# Fitting a nanobody to an acidic helical surface of a Pseudomonas DUF3077 protein

The site on this Pseudomonas DUF3077 domain-containing protein posed a mixed chemical problem: its helices displayed acidic side chains among small polar residues and exposed hydrophobic ones. Covering a carboxylate costs it its water, so a binder generally has to offer a charge or hydrogen bond in return, while nonpolar patches need a matching shape.

Target sequence: MIKPTPNPPDIDPASPYESLLANASESLGSATTMLSNFAALLENSHRKTLLGITQVVMLGELAVNQALDKVELKE

Starting nanobody (VHH): QVQLVESGGGLVQAGGSLRLSCAASGRTRTRRAMGWFRQAPGKEREIVGAISLSDDSTYYADSVRGRVTISRDYAQNTVYLQMNSLKPEDTAVYYCAAAQMTLPLPYIEVSDMNYWGQGTQVTVSS

In silico complex, binder last:
């Protein structure tokens, strides 16, 4: 009876995607901070527009973080 | 899939102090902010305070400002709520919550939170 020799752990092909998602998450979080700081300098309709853009970026960050959680589960 | 577990609640005399703990486990790397909320019987859940996990900046609701402090233990992945000068009006179930998106802290609302703990009862007797 031949037992297979344990292989070293494979490099997970999802590792490059995990790094990409993590970088995207940090970039989107930084964008939220910068947008919020910039919105504080604006008035009226420009401020409303910039805060609206901030919300879109925050939802993007959320989606990336939820995707990142699923990639971690597969590891 | 973050699990949050509060502890440290209980009965305390008015004027006393209590420290609540919120231990996080599971997929915690995507948390961006943590908040403490409370809900008294018959009332809406309201913010007590929050901390940004990127720079540890904090926000406290006016009703508790000066009486509470939020801090972290990075090694145990735990966030604390230190409450001093407790009043009977502070009686509530206290919840910790986590957001998976960066929030400008003064604009934190219940709907911004993605994960919730089970709650811990705090009762302040006169």
């Amino acid at each position: 009876m031949i037992k297979p020799t344990p292989n070293p752990p494979d490099i997970d092909p999802a590792s490059p995607y995990e790094s990409l998602l993590a970088n995207a998450s940090e970039s989107l979080g930084s964008a939220t901070t910068m947008l919020s700081n910039f919105a504080a300098l604006l008035e009226n309709s420009h401020r409303k527009t910039l805060l609206g853009i901030t919300q879109v970026v925050m939802l993007g960050e959320l989606a990336v973080n939820q995707a990142l959680d699923k990639v971690e589960l597969k590891e | 899939q973050v699990q949050l577990v509060e502890s440290g609640g209980g009965l305390v005399q008015a004027g006393g102090s209590l420290r609540l703990s919120c231990a996080a486990s599971g997929r915690t790397r995507t948390r961006r902010a943590m908040g403490w909320f409370r809900q008294a019987p018959g009332k809406e859940r309201e913010i007590v305070g929050a901390i940004s996990l990127s720079d540890d900046s904090t926000y406290y609701a006016d009703s508790v400002r000066g009486r509470v402090t939020i801090s972290r233990d990075y090694a145990q992945n735990t966030v604390y709520l230190q409450m001093n000068s407790l009043k009977p009006e502070d009686t509530a179930v206290y919840y910790c919550a986590a957001a998976q998106m960066t929030l400008p802290l003064p604009y934190i609302e219940v709907s911004d939170m993605n994960y919730w703990g089970q709650g811990t009862q705090v009762t302040v007797s006169s």

All structures and binding outcomes here were computed, with none measured experimentally. Numbering runs sequentially along each chain and follows no antibody scheme. Every mutation was in the nanobody, and each variant was compared with the working design, meaning the best one up to that point.

## Tyr115 to Pro

Tyr115, in CDR3, only grazed target Asp69. With proline there, predicted binding deteriorated, and no reliable complex emerged. So little contact was at stake that the likelier cause was the backbone, which proline restricts and deprives of an amide hydrogen. The starting sequence remained the working design.

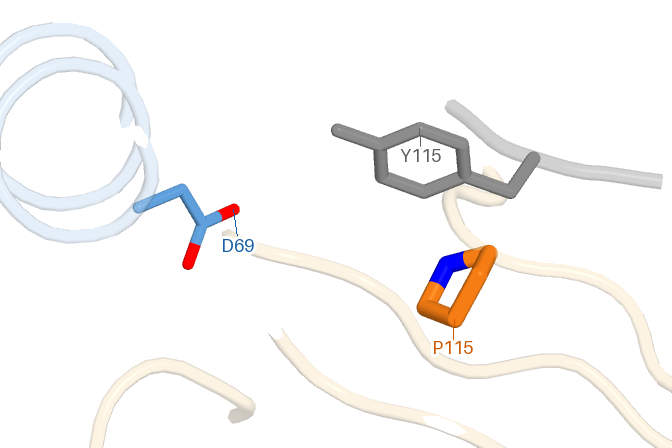
Tyr115 to Pro near target Asp69, with the old side chain in gray, the new one in orange and target residues in blue. Here and below, any dashes link polar atoms that lie close in one sampled model; the description keeps to bonds found in a majority of the models.

## Pro106 to Glu

Pro106, in CDR3, had no consistent contact with the target. Carrying glutamate, the nanobody was predicted to attach less firmly, and it could not be placed with confidence. The contacts offered no explanation, and the mutation was set aside.

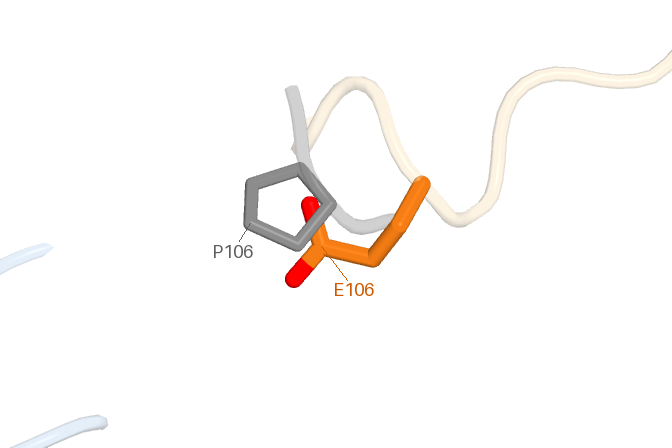
Pro106 to Glu, with no target residue near enough to draw.

## Ser54 to Arg and Pro104 to Ile

Ser54 in CDR2 made no lasting contact, and Pro104 in CDR3 just brushed target Ser36. Once both were replaced, the nanobody was expected to grip far more tightly.

Arg54 formed a salt bridge with target Glu26, lay against Gly29 and hydrogen-bonded to Ser30. Ile104 packed against target Ser36, Thr54 and Met58. Plausibly, the long cation reached a carboxylate that serine could not, while the branched hydrocarbon covered a partly nonpolar patch. This variant could not divide the credit between them. Both were carried into the new working design.

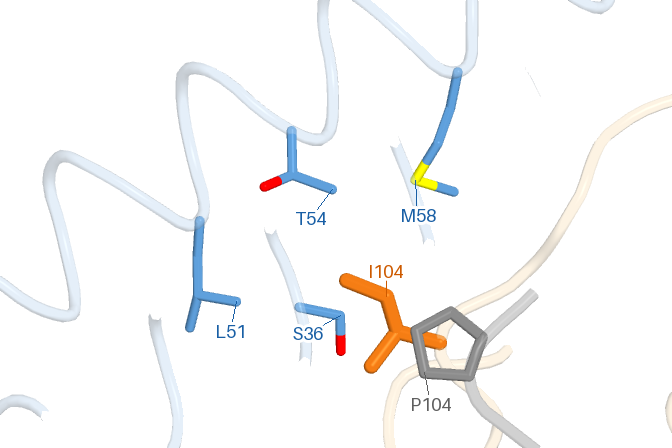
Pro104 to Ile, with target Ser36, Leu51, Thr54 and Met58.

## Arg54 to Ile

Arg54 engaged target Glu26, Gly29 and Ser30. With isoleucine in its place, modelled binding deteriorated sharply. Ile54 found no steady partner, and the nanobody's Ile104 also lost target Met58. This single mutation supported a real contribution from arginine, probably through its reach and charge, so Arg54 stayed.

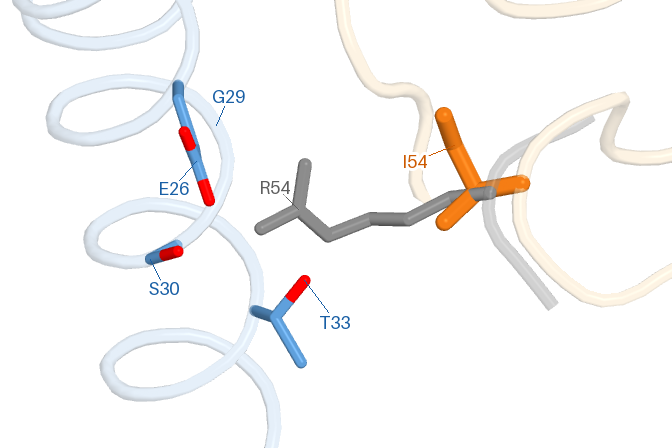
Arg54 to Ile, with target Glu26, Gly29, Ser30 and Thr33.

## Arg27 to Pro and Tyr107 to His

Arg27 in CDR1 made a salt bridge and a hydrogen bond to the backbone at target Glu72, and packed against that residue and Leu73. Tyr107 in CDR3 rested on target Leu51. The double mutant was predicted to attach much less firmly.

Pro27 contacted only target Asp69, and His107 had no regular contact. Losing either the charge pair or the aromatic packing could have been responsible, and neither mutation was kept.

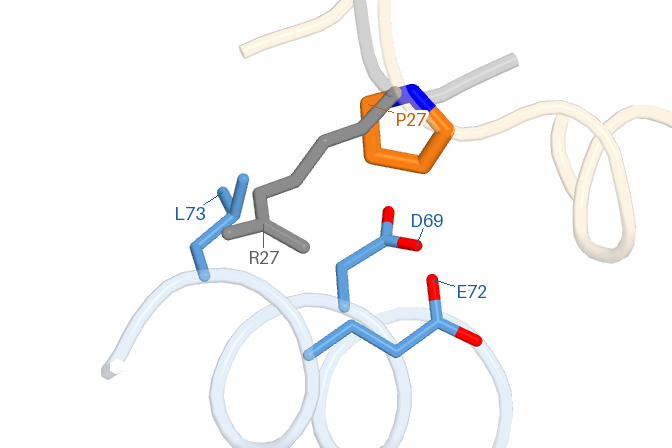
Arg27 to Pro, with target Asp69, Glu72 and Leu73.

## Arg54 to Gly and Val110 to Pro

Arg54 held the salt bridge to target Glu26, whereas Val110 in CDR3 had no stable contact. After both mutations, the computed grip was far looser, with no dependable docking arrangement. Glycine removed the charged side chain, and proline may also have distorted CDR3. The working design was unchanged.

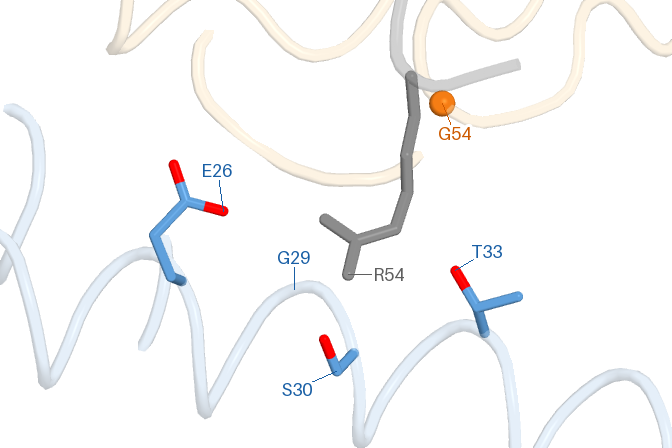
Arg54 to Gly, with target Glu26, Gly29, Ser30 and Thr33.

## Arg54 to His and Gln100 to Phe

This variant changed Arg54, the partner of target Glu26, along with Gln100 in CDR3, which hydrogen-bonded to target Asp69 and, through its backbone, to Asn65. Predicted binding fell steeply, and the model settled on no convincing complex.

Histidine is shorter than arginine and mostly neutral at physiological pH, while phenylalanine cannot donate a side-chain hydrogen bond to aspartate. Either shortcoming may have mattered, and both mutations were dropped.

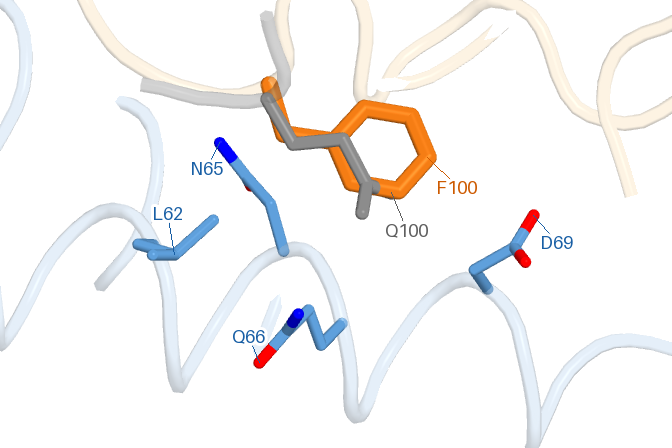
Gln100 to Phe, with target Leu62, Asn65, Gln66 and Asp69.

## Arg27 to Tyr and Leu103 to Thr

Arg27 engaged target Glu72 and Leu73, while Leu103 in CDR3 lightly touched target Met58. With tyrosine and threonine installed, attachment was expected to be much weaker.

Tyr27 still packed on target Glu72 but made no salt bridge, and Thr103 remained a marginal contact. Elsewhere, the nanobody's Gln1 picked up target Leu73, and Ile104 lost Met58. Both replacements of Arg27 had now removed its charge pair, a plausible shared cause, though neither was tested alone. The variant was discarded.

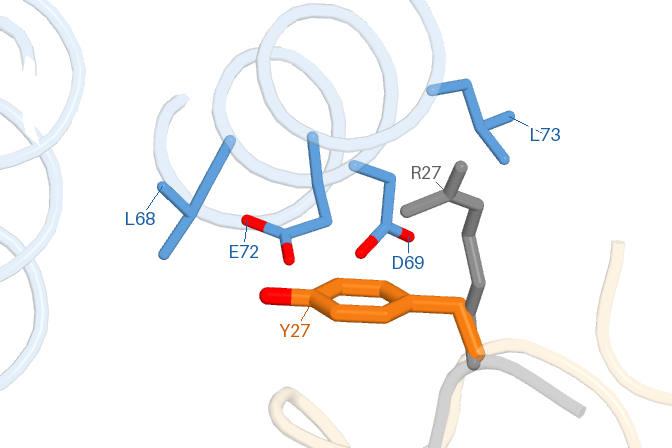
Arg27 to Tyr, with target Leu68, Asp69, Glu72 and Leu73.

## Tyr115 to Arg

Tyr115 sat at the fringe of the interface, skimming target Asp69. With arginine there, the predicted grip was about as tight as the working design's. Arg115 made no persistent contact, so a nearby carboxylate was evidently not enough to produce a salt bridge. Tyrosine was retained.

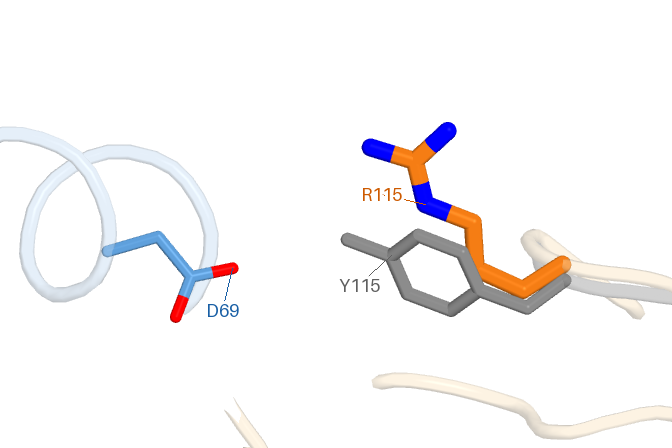
Tyr115 to Arg beside target Asp69.

## Tyr115 to Asn

The same tyrosine, with its faint contact to target Asp69, was next replaced by a small amide. Modelled binding was essentially unchanged, and the mutation was not adopted. Asn115 did not engage the target. Tolerance of both arginine and asparagine suggested that the earlier proline result reflected backbone geometry.

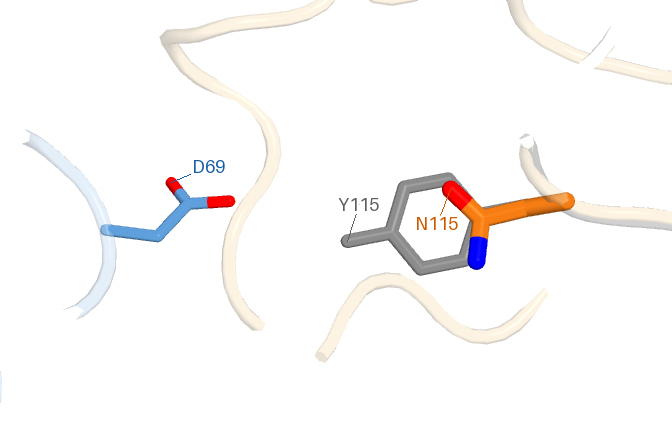
Tyr115 to Asn beside target Asp69.

## Arg32 to Lys and Tyr107 to Phe

Arg32 in CDR1 formed a salt bridge with target Glu61 and hydrogen bonds to Ser25 and Asn65. Tyr107 lay against target Leu51. Carrying both conservative substitutions, the nanobody was predicted to attach less firmly.

Lys32 only skimmed those partners and target Glu26, and Phe107 lost its hold on target Leu51. The nanobody's Met101 gained packing on target Glu61, but Arg27 lost Leu73, and Arg54 lost both its salt bridge and its Gly29 contact. Lysine keeps the charge but probably could not span several partners as a broad guanidinium group does. The missing tyrosine hydroxyl may also have counted. Neither mutation was kept.

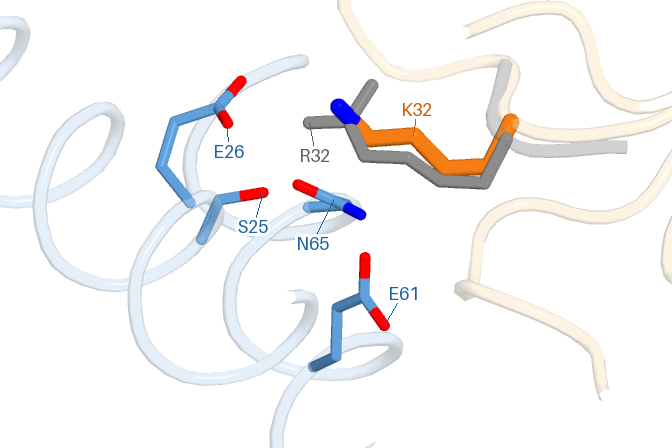
Arg32 to Lys, with target Ser25, Glu26, Glu61 and Asn65.

## Asn114 to Phe

Asn114 in CDR3 was in slight contact with target Leu62 and Gln66. After mutation to phenylalanine, the expected grip was about the same. Phe114 packed on target Gln66, the nanobody's Gln100 gained a hydrogen bond to that residue, and Met101 gained packing on target Glu61. These additions brought no clear predicted benefit, so asparagine stayed.

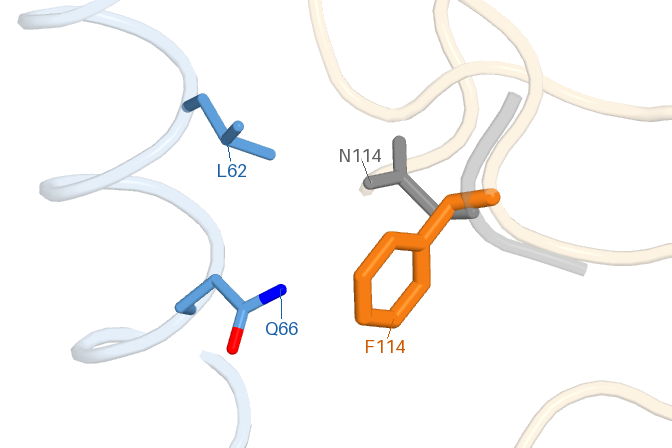
Asn114 to Phe, with target Leu62 and Gln66.

## Thr102 to Asn and Asn114 to Gln

Thr102 in CDR3 packed on target Thr32 and hydrogen-bonded to Glu61 through both side chain and backbone. Asn114 grazed target Leu62 and Gln66. With the two mutations, computed binding deteriorated greatly.

Asn102 gained hydrogen bonds to target Thr32, Thr33 and the Gly29 backbone, and Gln114 packed on Leu62. The nanobody's Arg32 and Met101 added contacts too. However, the side-chain bond from position 102 to target Glu61 disappeared. That bond may have outweighed the new ones, although Gln114 could not be cleared of blame. The pair was rejected.

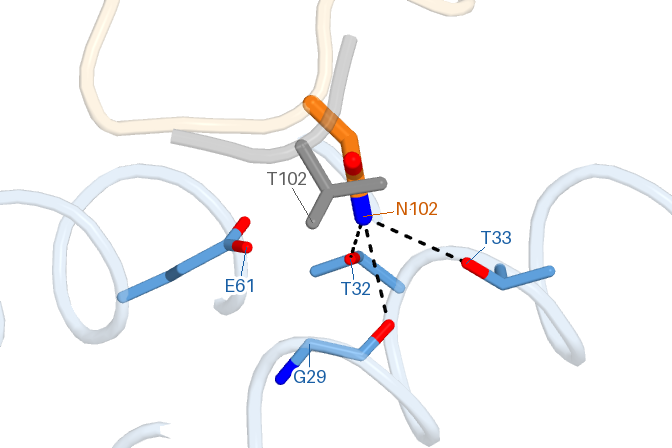
Thr102 to Asn, with target Gly29, Thr32, Thr33 and Glu61.

## Thr102 to Val

This mutation changed only Thr102, swapping the hydroxyl that bonded to target Glu61 for a methyl group. Predicted attachment was far weaker, and no trustworthy complex was obtained. Since valine has nearly the same shape, the hydroxyl was the likely requirement, consistent with asparagine losing the same bond. Threonine remained.

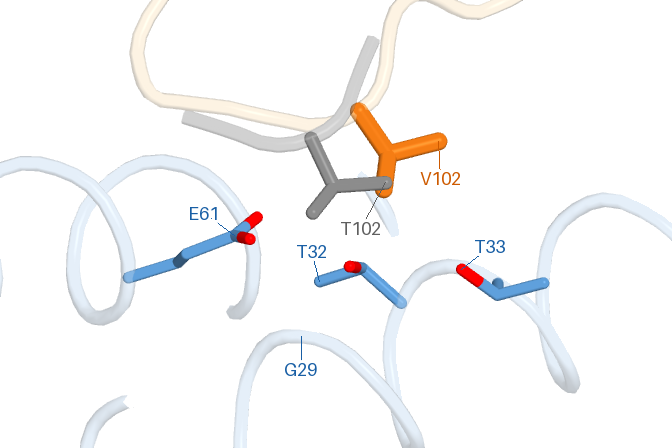
Thr102 to Val, with target Gly29, Thr32, Thr33 and Glu61.

## Met101 to Leu

Met101 in CDR3 nestled against target Met58 and Leu62. Once it became leucine, the modelled grip was far looser and the nanobody's placement uncertain. Hydrophobicity alone seemed insufficient: methionine's flexible, unbranched chain may have fitted where a branched one could not. Met101 was kept.

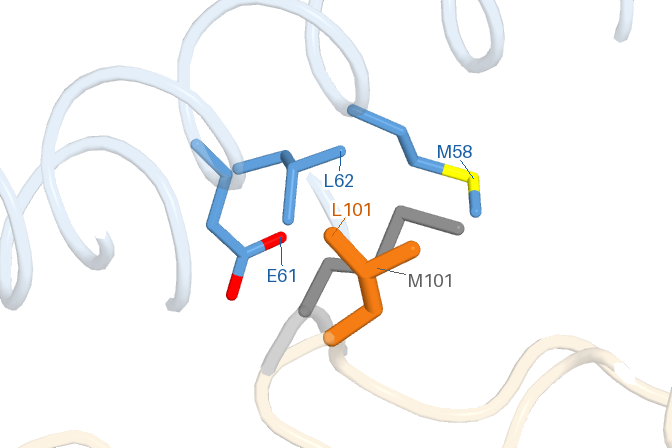
Met101 to Leu, with target Met58, Glu61 and Leu62.

## Thr30 to Phe and Met101 to Tyr

Thr30 in CDR1 packed on target Asn65, Leu68 and Asp69 and hydrogen-bonded to the last of these. Met101 covered target Met58 and Leu62. With aromatics at both positions, predicted binding dropped heavily, and no credible binding mode was found. The rings may have crowded the interface, and Phe30 lacked the hydroxyl for Asp69. Their effects were not separable, and neither was carried forward.

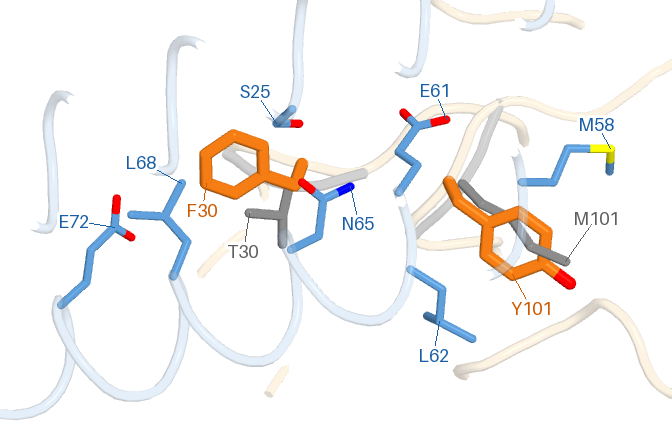
Thr30 to Phe and Met101 to Tyr, with target residues including Met58, Leu62, Asn65 and Leu68.

## Pro106 to Glu, alongside Arg54 and Ile104

Pro106 still had no consistent target contact in the working design. Carrying glutamate in this background, the nanobody was predicted to attach more firmly, and this became the new working design.

Glu106 made no steady contact either, so the interface did not explain the gain. An effect on loop conformation was possible but unproven. The same mutation had been unfavorable in the starting sequence, so its predicted value depended on context.

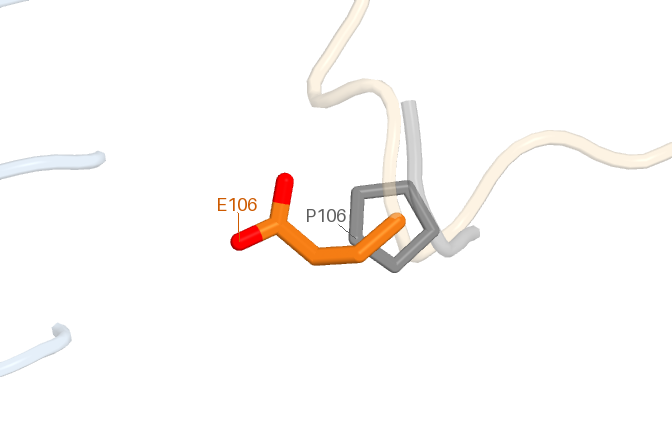
Pro106 to Glu in the design with Arg54 and Ile104, with no target residue close enough to show.

## Arg32 to Lys and Arg54 to Gly

Arg32 linked target Ser25, Glu61 and Asn65, and Arg54 engaged target Glu26, Gly29 and Ser30. After both mutations, the expected grip was looser than the working design's.

Lys32 made only glancing contacts, Gly54 made no steady ones, and the nanobody's Arg29 lost its packing on target Glu18. The loss of two salt bridges was a likely cause, though their shares were unknown. Both arginines stayed.

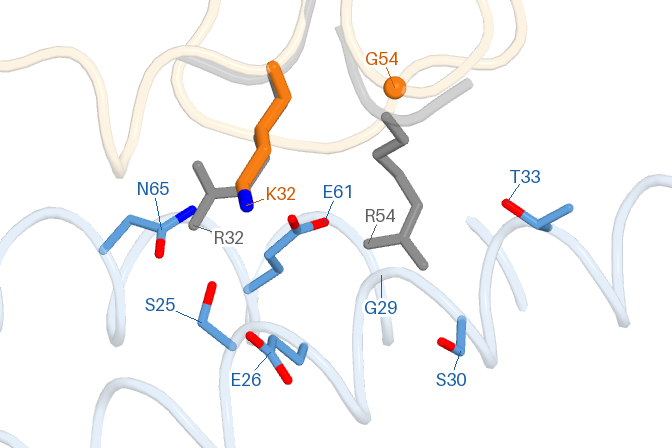
Arg32 to Lys and Arg54 to Gly, with target residues including Ser25, Glu26, Ser30, Glu61 and Asn65.

## Arg54 to Ser and Gln100 to Trp

Arg54 paired with target Glu26, and Gln100 hydrogen-bonded to target Asn65 and Asp69. With serine and tryptophan substituted, modelled binding deteriorated severely, leaving no well-defined complex. Serine probably could not reach Glu26, and the bulky indole may have fitted poorly among polar partners. Gln100 was never mutated alone, so its importance remained uncertain. The variant was not kept.

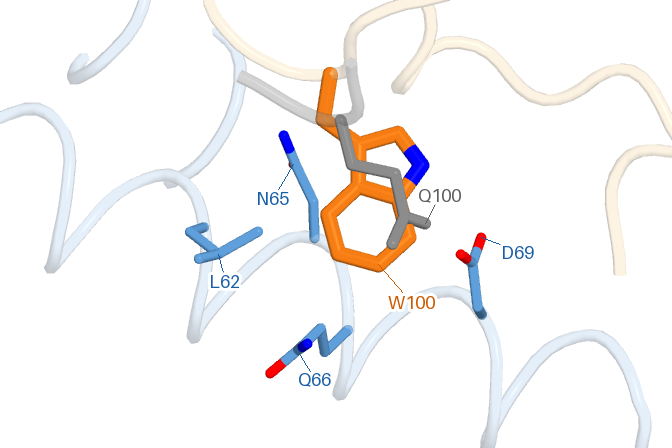
Gln100 to Trp, with target Leu62, Asn65, Gln66 and Asp69.

## What this target wants from a binder

The best design overall carried Ser54 to Arg, Pro104 to Ile and Pro106 to Glu. It was predicted to bind far better than the start, with moderate confidence in its modelled interface.

Final nanobody: QVQLVESGGGLVQAGGSLRLSCAASGRTRTRRAMGWFRQAPGKEREIVGAISLRDDSTYYADSVRGRVTISRDYAQNTVYLQMNSLKPEDTAVYYCAAAQMTLILEYIEVSDMNYWGQGTQVTVSS

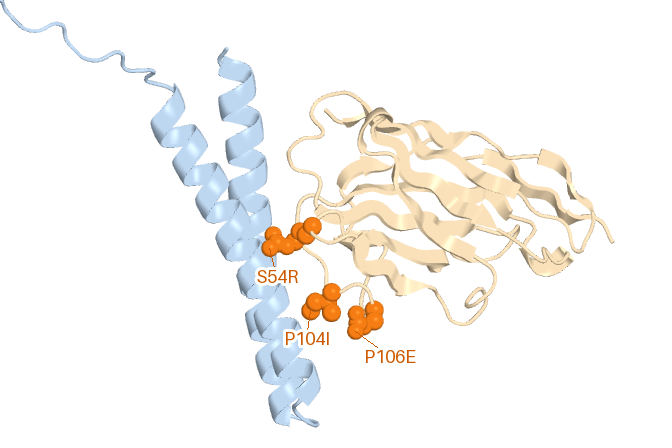
The final complex, with the target in pale blue, the nanobody in pale orange and the mutated side chains as orange spheres.

The predictions favored arginines that reached the target's glutamates: Arg54 for Glu26, Arg32 for Glu61, Arg27 for Glu72, and Arg29 for Glu18 and Glu72. Of these, only Arg54 was tested in isolation, and Arg29 was never mutated.

They also favored neutral hydrogen-bond donors beside carboxylates, most clearly the Thr102 hydroxyl at target Glu61, with less direct support for Thr30 and Gln100 at target Asp69. The nonpolar contacts came from flexible Met101 on target Met58 and Leu62, branched Ile104 on target Ser36, Thr54 and Met58, and Tyr107 on target Leu51. Glu106 helped only with Arg54 and Ile104 present, while positions 114 and 115 tolerated some substitutions without gain.

The predictions argued against removing the interface arginines, putting proline at position 115, or using variants with aromatics at positions 30, 100 and 101. Even close substitutes, such as valine for Thr102 or leucine for Met101, were best avoided, and extra contacts alone were no reason to expect tighter binding.